Substitutions in a minibinder against a bacterial DUF5675 protein

The target was a DUF5675 domain-containing protein from bacteria.

Target sequence: MVKKSSNSNVIIRLVRKWQTNNSTIGEFTIDGSDIKGYMLEEKGPDTTLSGIERRIPIGTYNLVWHYGSKFKGVLKVYNNQVSQDRAILIHAGNTALQTEGCILPGSIRDKDFVGDSRKKLKEIINYVKEKGIEGAKLIITENYE

Starting binder: MDEEFYEAAKAFFRDVYESLPDKDRERFIRLLKKAQFEGSKEAFFELPELAKKYPKVYEFMKRFGDIDDESFARLLKEVVGQ

Modelled complex:
Amino acid sequence: MVKKSSNSNVIIRLVRKWQTNNSTIGEFTIDGSDIKGYMLEEKGPDTTLSGIERRIPIGTYNLVWHYGSKFKGVLKVYNNQVSQDRAILIHAGNTALQTEGCILPGSIRDKDFVGDSRKKLKEIINYVKEKGIEGAKLIITENYE
Amino acid sequence: MDEEFYEAAKAFFRDVYESLPDKDRERFIRLLKKAQFEGSKEAFFELPELAKKYPKVYEFMKRFGDIDDESFARLLKEVVGQ
Repeated sequence: MVKKSSNSNVIIRLVRKWQTNNSTIGEFTIDGSDIKGYMLEEKGPDTTLSGIERRIPIGTYNLVWHYGSKFKGVLKVYNNQVSQDRAILIHAGNTALQTEGCILPGSIRDKDFVGDSRKKLKEIINYVKEKGIEGAKLIITENYE
Repeated sequence: MDEEFYEAAKAFFRDVYESLPDKDRERFIRLLKKAQFEGSKEAFFELPELAKKYPKVYEFMKRFGDIDDESFARLLKEVVGQ
């Protein structure tokens, strides 16, 4: 008899909390784990369009592995509104200057800045690898201060 | 990263490096090193000011400012000699 443990898909919850004319920063958690931190995005308003240097809309997103020429083995974010072709990734970086709409994790936050991004990214990626990416979601909401 | 992508980054970096006046070139390299290898928050806030002054610096940072430590070290060695 196959014993199947209760399996929950990986769910990353990002709550946008701080926005400026330069960036958006939120707090994230991953359900069922102690993993938490910050994520930095481009400034608003939200857009589904590529190449505009604006953040993606609030909502629920699928996660898939991305193996591109620049980044290999990072997470790509998409749904029915934001195509995989927009190449919104969760990858290492500190400020919006280093992104065109991607999501930058970190353990330290300051105005328009996240720190320890590479370490936090590795923590997220390792967790998703351990639990499996099938059915994994990123859920973006907002509750600005 | 793919070697083809690295060569594109190198060519772009060389163009930026060679286009900058001496004082701002030295500042650009110093800030890149501090941001990339020292985690200097101050460098991350000074780089945008340089990018406002030089569109090529802005474009480099948007497209290549997030490459890994080994790739940056390779760029510095091959283009700057450091």

Every structure and binding outcome here was computed, and none was measured.

Step 1 was D2->S, in the binder's opening loop. D2 formed a salt bridge with the target's K72, lay against its S69 and shared a backbone hydrogen bond with that serine. The variant was predicted to lower affinity and was dropped. Only the backbone bond survived, so the small, neutral serine probably gave up useful side-chain contact.

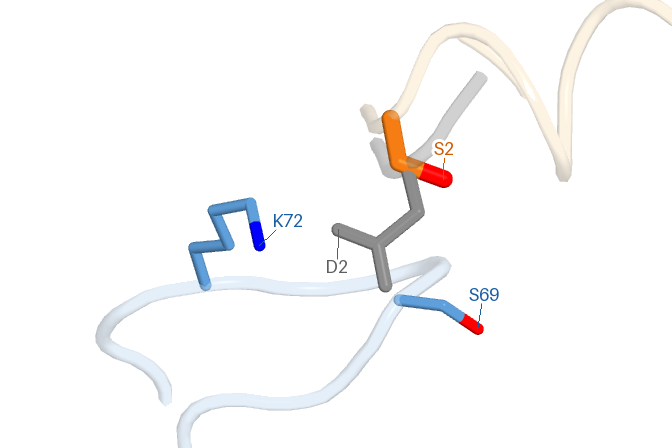
D2->S beside target S69 and K72, with the old side chain gray, the new one orange and target residues blue. Only one of the repeated predictions is pictured each time, with dashes for its possible hydrogen bonds; some don't hold up in repeat predictions, and the text doesn't count them.

Step 2 was K62->Y, in helix 4. The lysine formed salt bridges with target E42 and E53, hydrogen-bonded to the backbone of A96 and T99, and rested on L97. Relative to the starting design, the substitution strongly disfavored the modelled complex. No reliable binding arrangement emerged. A bulky, neutral ring presumably could not replace a flexible, positive side chain among acids and backbone oxygens.

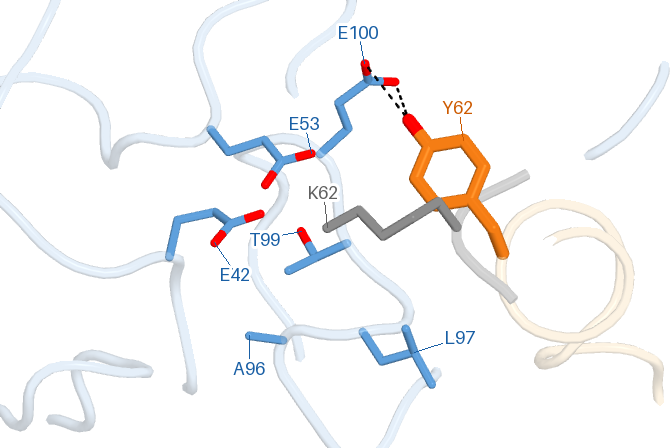
K62->Y with target E42, E53, A96, L97, T99 and E100.

Step 3 was G39->Q + D66->A, both in loops. G39 had no consistent target contact, while D66 paired with the target's K70 and lay against F71 and H91. The predicted effect on binding was strongly positive, and this became the current lead. Q39 grazed target N94 and R118, and A66 grazed F71, H91, A92 and Q98. Binder A51 and K62 also gained contacts with target L97, and K62 with E100. Burying an aspartate beside an aromatic ring may have cost more than its salt bridge repaid, but neither substitution was tested alone.

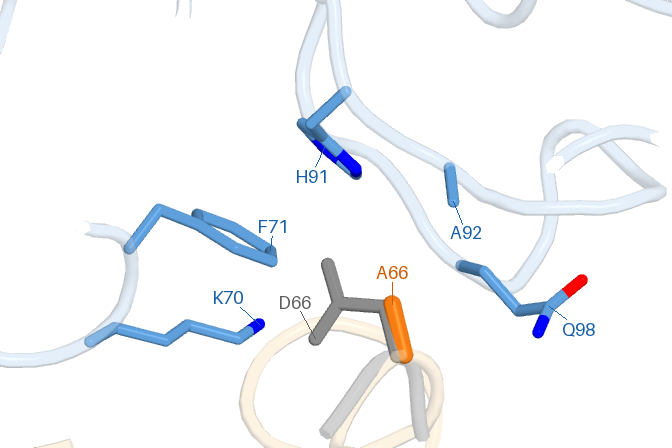
D66->A with target K70, F71, H91, A92 and Q98.

Step 4 was G65->K + A66->F, in the loop after helix 4. The backbone of G65 hydrogen-bonded to target Q98, and A66 sat lightly against F71 and its neighbors. The predicted interface was much poorer than the current lead's, and the pair was discarded. The binder could not be placed with confidence. Two large side chains may have overcrowded a close-fitting loop.

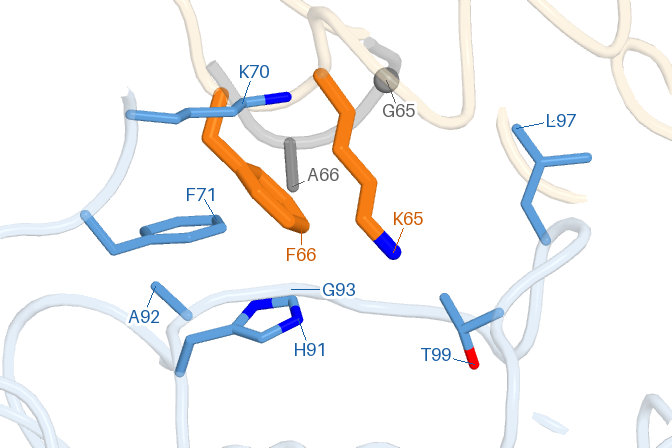
G65->K + A66->F with target residues including K70, F71, H91 and A92.

Step 5 was M1->W + A66->G. M1, at the binder's tip, rested on target K70, and A66 still made its light contacts around F71. With both in the sequence, expected affinity was far lower, so neither was kept. W1 stayed on K70, but G66 lost touch with H91. The backbone bond from binder G65 switched from target Q98 to K70, and binder K62 stopped packing against E53. A second glycine may have loosened the loop, though the tryptophan could share the blame.

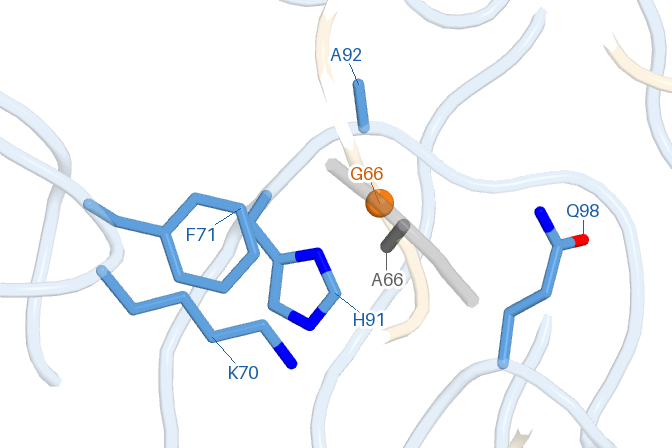
A66->G with target K70, F71, H91, A92 and Q98.

Step 6 was F5->E, in helix 1, where the phenylalanine lay against target S69 and K70. Variant and current lead came out equivalent in predicted binding, and the lead stayed. E5 kept both contacts and added a hydrogen bond to S69. This polar patch apparently did not require an aromatic ring.

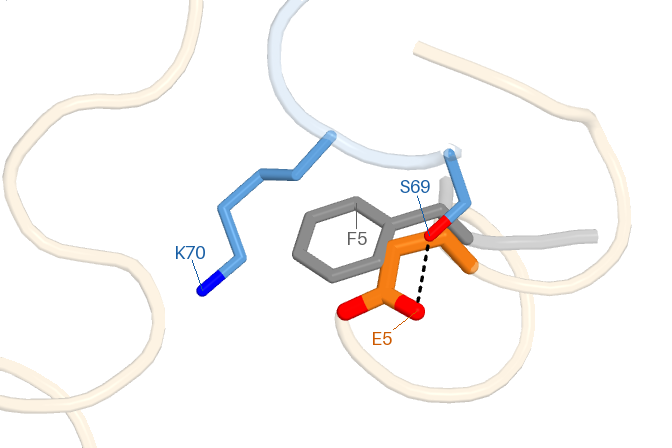
F5->E beside target S69 and K70.

Step 7 was F5->L + F45->Y + R63->Y. F5 touched target S69 and K70, F45 in helix 3 rested on F113, and the backbone of R63 in helix 4 hydrogen-bonded to K70. The variant was classed as sharply lowering predicted affinity and was dropped. It yielded no trustworthy complex, leaving no contacts by which to separate the three substitutions.

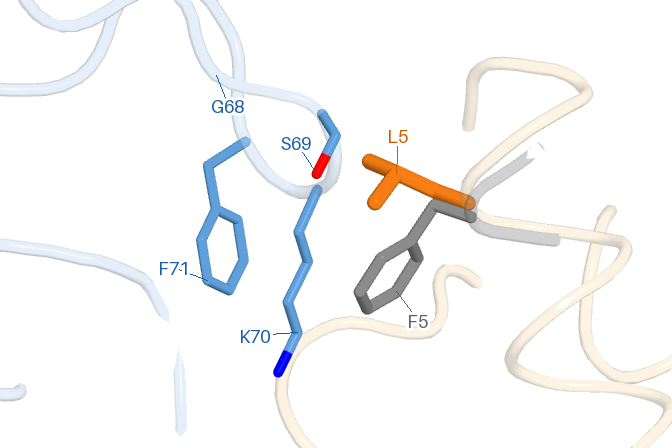
F5->L, laid onto the earlier design's pose, with target G68, S69, K70 and F71.

Step 8 was D2->T, again replacing the aspartate that engaged target S69 and K72. It seemed to leave modelled complex formation about unaffected, and the current lead stood. Threonine lost the salt bridge, as serine had, but kept both the backbone bond and the packing against S69. That suggests the fit against S69 mattered more than the charge.

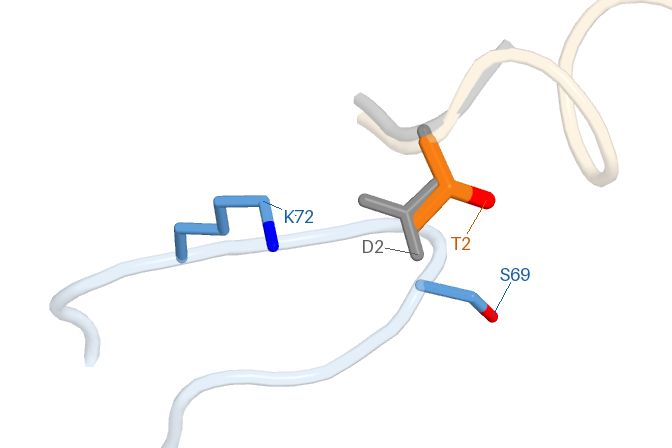
D2->T beside target S69 and K72.

Step 9 was D2->N + Y58->S. D2 held S69 and K72 as before, while Y58 in helix 4 hydrogen-bonded to target E53 and lay against E53 and L97. The computed effect on binding was strongly negative, and the pair was rejected. N2 kept the same contacts as threonine had, but S58 no longer reached the target. Binder A51 lost L97, and K62 lost its bonds to E42 and A96. The missing tyrosine was the likelier cause, since its ring may have braced this whole cluster.

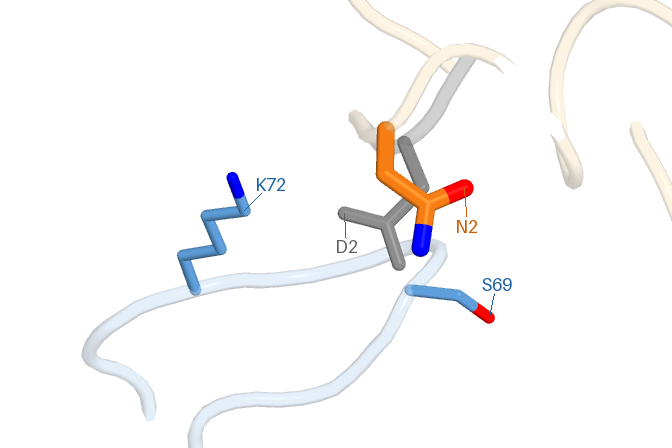
D2->N beside target S69 and K72.

Step 10 was R63->F, at the helix 4 residue whose backbone bonded to target K70. The interface was predicted to be much worse than the current lead's, which was retained. No dependable placement was found. A backbone bond does not explain such a need for arginine, whose side chain may instead have supported the binder's local shape.

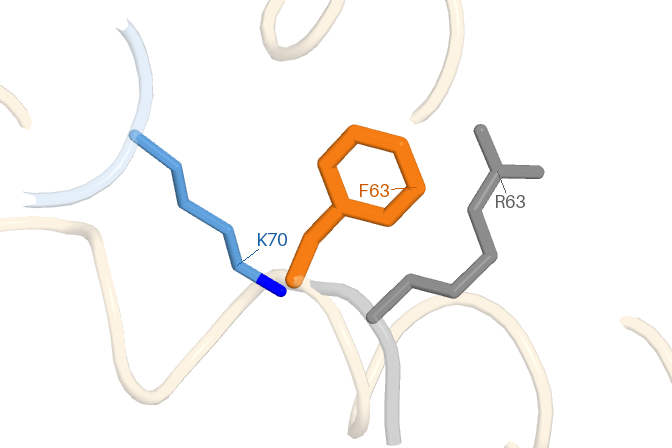
R63->F near target K70.

Step 11 was F45->Y alone, at the helix 3 ring resting on target F113. With tyrosine in place, predicted affinity was higher, and the variant became the current lead. Y45 kept the F113 contact and added a hydrogen bond to the backbone of target K111. The added hydroxyl probably accounted for the gain, which also made this substitution an unlikely culprit in step 7.

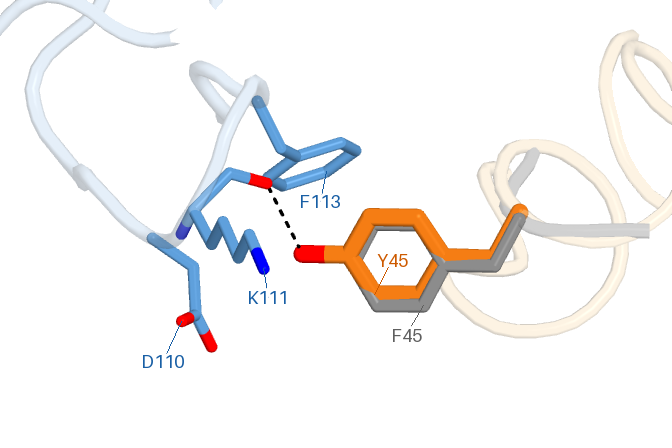
F45->Y with target D110, K111 and F113.

Step 12 was F5->E + F37->Y + P48->G. F5 lay against target S69 and K70, F37 in helix 2 had no regular contact, and P48 in helix 3 rested on L97. Against the current lead, predicted binding was stronger, and all three were carried forward. E5 again bonded to S69, Y37 stayed off the target, and G48 only brushed L97. The backbone of binder Q36 gained a bond to target R118, Q39 settled onto N94, and A66 onto F71, while Y45 left F113 and A51 left L97. Since F5->E alone had been neutral, the other two may have helped reseat the binder, but their shares are unknown.

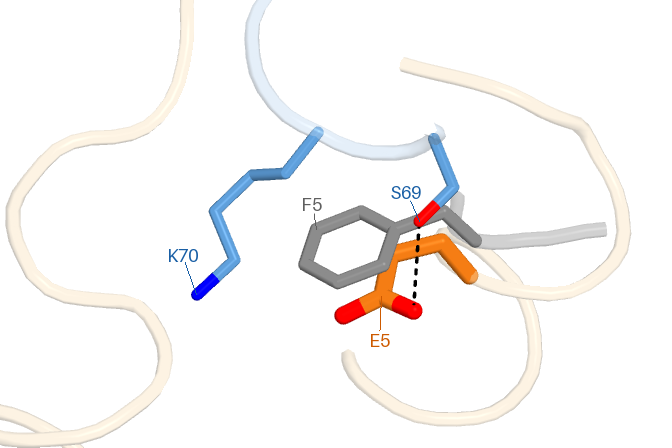
F5->E beside target S69 and K70.

Step 13 was K23->G, at a helix 2 position with no lasting target contact. The variant was rated as preserving predicted affinity and was not adopted. G23 made no contact either, as would be expected away from the interface.

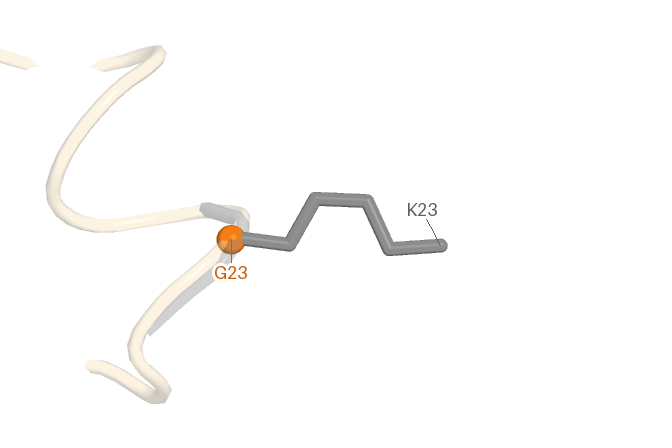
K23->G, with no target residue close enough to draw.

Step 14 was A51->V + R63->E. A51 in helix 3 just brushed target L97, and R63 made its backbone bond to K70. Relative to the current lead, the pair heavily disfavored the predicted complex and was dropped. No credible arrangement remained. Reversing the charge at 63 could have placed an acid unfavorably near target E100, though the valine's part was not isolated.

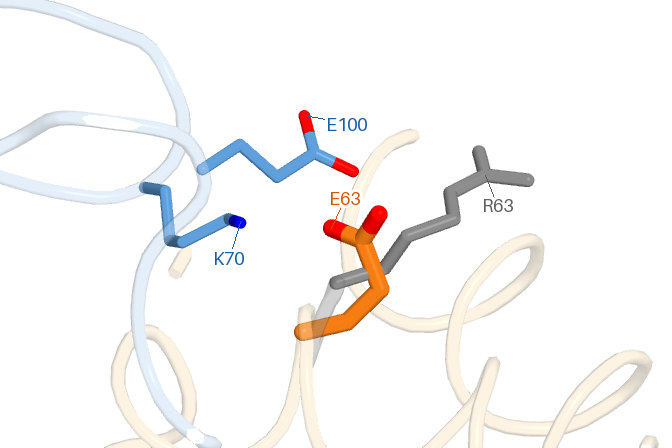
R63->E, laid onto the earlier design's pose, with target K70 and E100.

Step 15 was M61->L + K62->R, in helix 4. M61 rested on target L97. K62 paired with E42, lay against E53, L97 and E100, and bonded to the backbone of A96, L97 and T99. The modelled effect on binding was negative, and the current lead stayed. Both new residues kept these contacts, and R62 even added a salt bridge with E53. The contacts therefore did not explain the decline.

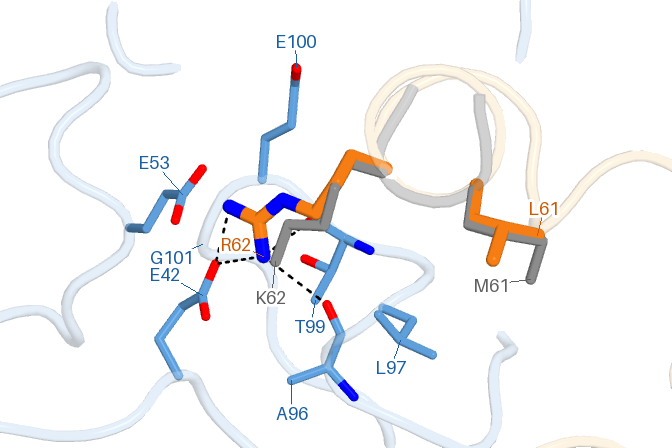
M61->L + K62->R with target residues including E42, E53, L97 and E100.

Step 16 was F44->M + K62->R + R63->H. F44 in helix 3 lay across target N94, T95 and Q98, K62 held its network around E42, and R63 bonded to K70. The computed interface was far worse than the current lead's, and the set was discarded. M44 lost N94, R62 kept only E53, and binder D2 lost both S69 and K72, although H63 retained the backbone bond. Because R62 had kept its network in step 15, the substitutions at 44 or 63 may have shifted the binder.

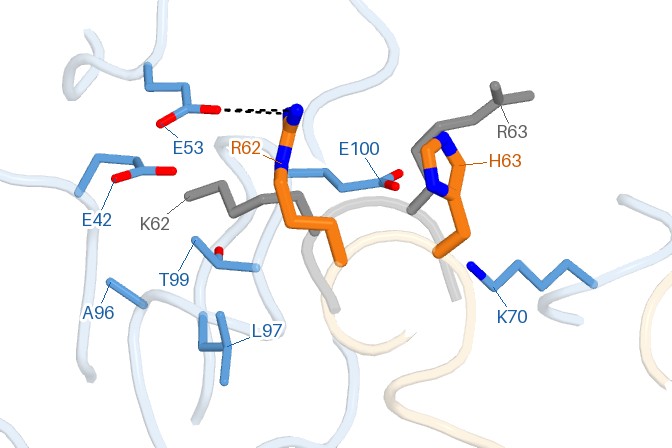
K62->R + R63->H with target residues including E42, E53, K70 and L97.

Step 17 was E5->D + Q39->K + R63->Q. E5 touched target S69 and K70, Q39 rested on N94, and R63 bonded to K70. With these in the sequence, expected affinity was much lower, and none was kept. The complex could not be modelled convincingly. Every variant lacking R63 had fared far worse, making its loss the main suspect, though the other two substitutions may have contributed.

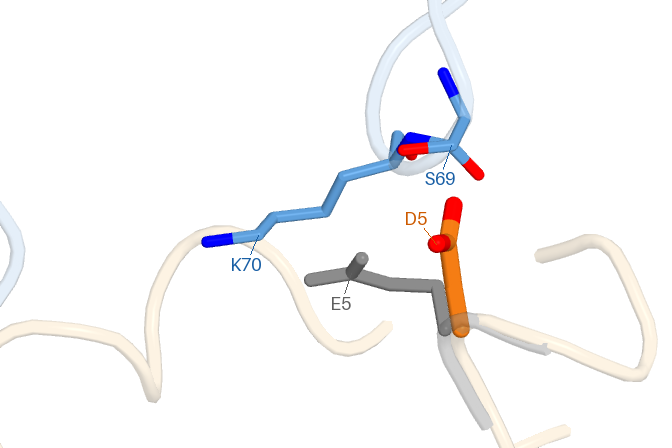
E5->D, laid onto the earlier design's pose, with target S69 and K70.

The best design was the lead from step 12, carrying F5->E + F37->Y + G39->Q + F45->Y + P48->G + D66->A. It had a confidently modelled interface and was predicted to bind far better than the starting design.

Final binder: MDEEEYEAAKAFFRDVYESLPDKDRERFIRLLKKAQYEQSKEAFYELGELAKKYPKVYEFMKRFGAIDDESFARLLKEVVGQ

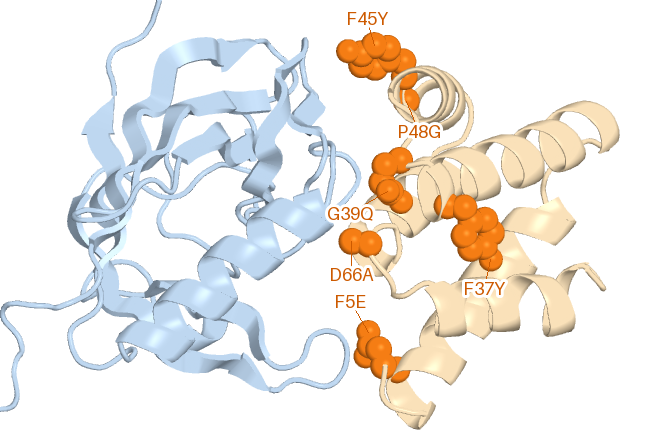
The whole final complex, with the target pale blue, the binder pale orange and side chains that differ from the start as orange spheres.

For this target, the predictions favor an interface built around binder helix 4. There, K62 reaches into the acidic site formed by target E42, E53 and E100, while Y58 and M61 cover L97. They also favor keeping R63, although its visible contact uses only the backbone. In the following loop they favor small residues, with G65 bonding to target Q98 and A66 against F71.

Around that core, the favored design has binder F44 and Q39 against target N94, a tyrosine hydroxyl at 45 for the K111 backbone, and the charge pairs of binder K41 with target D110 and binder D69 with target R118, neither of which was varied. Beside target S69 there is more freedom, with aspartate or threonine at 2 and phenylalanine or glutamate at 5. The predictions argue against serine at 2, tyrosine at 62 and replacing R63. Less firmly, because these were tried only in combination, they argue against arginine at 62, shortening Y58, bulk at 65 and 66, and glycine at 66.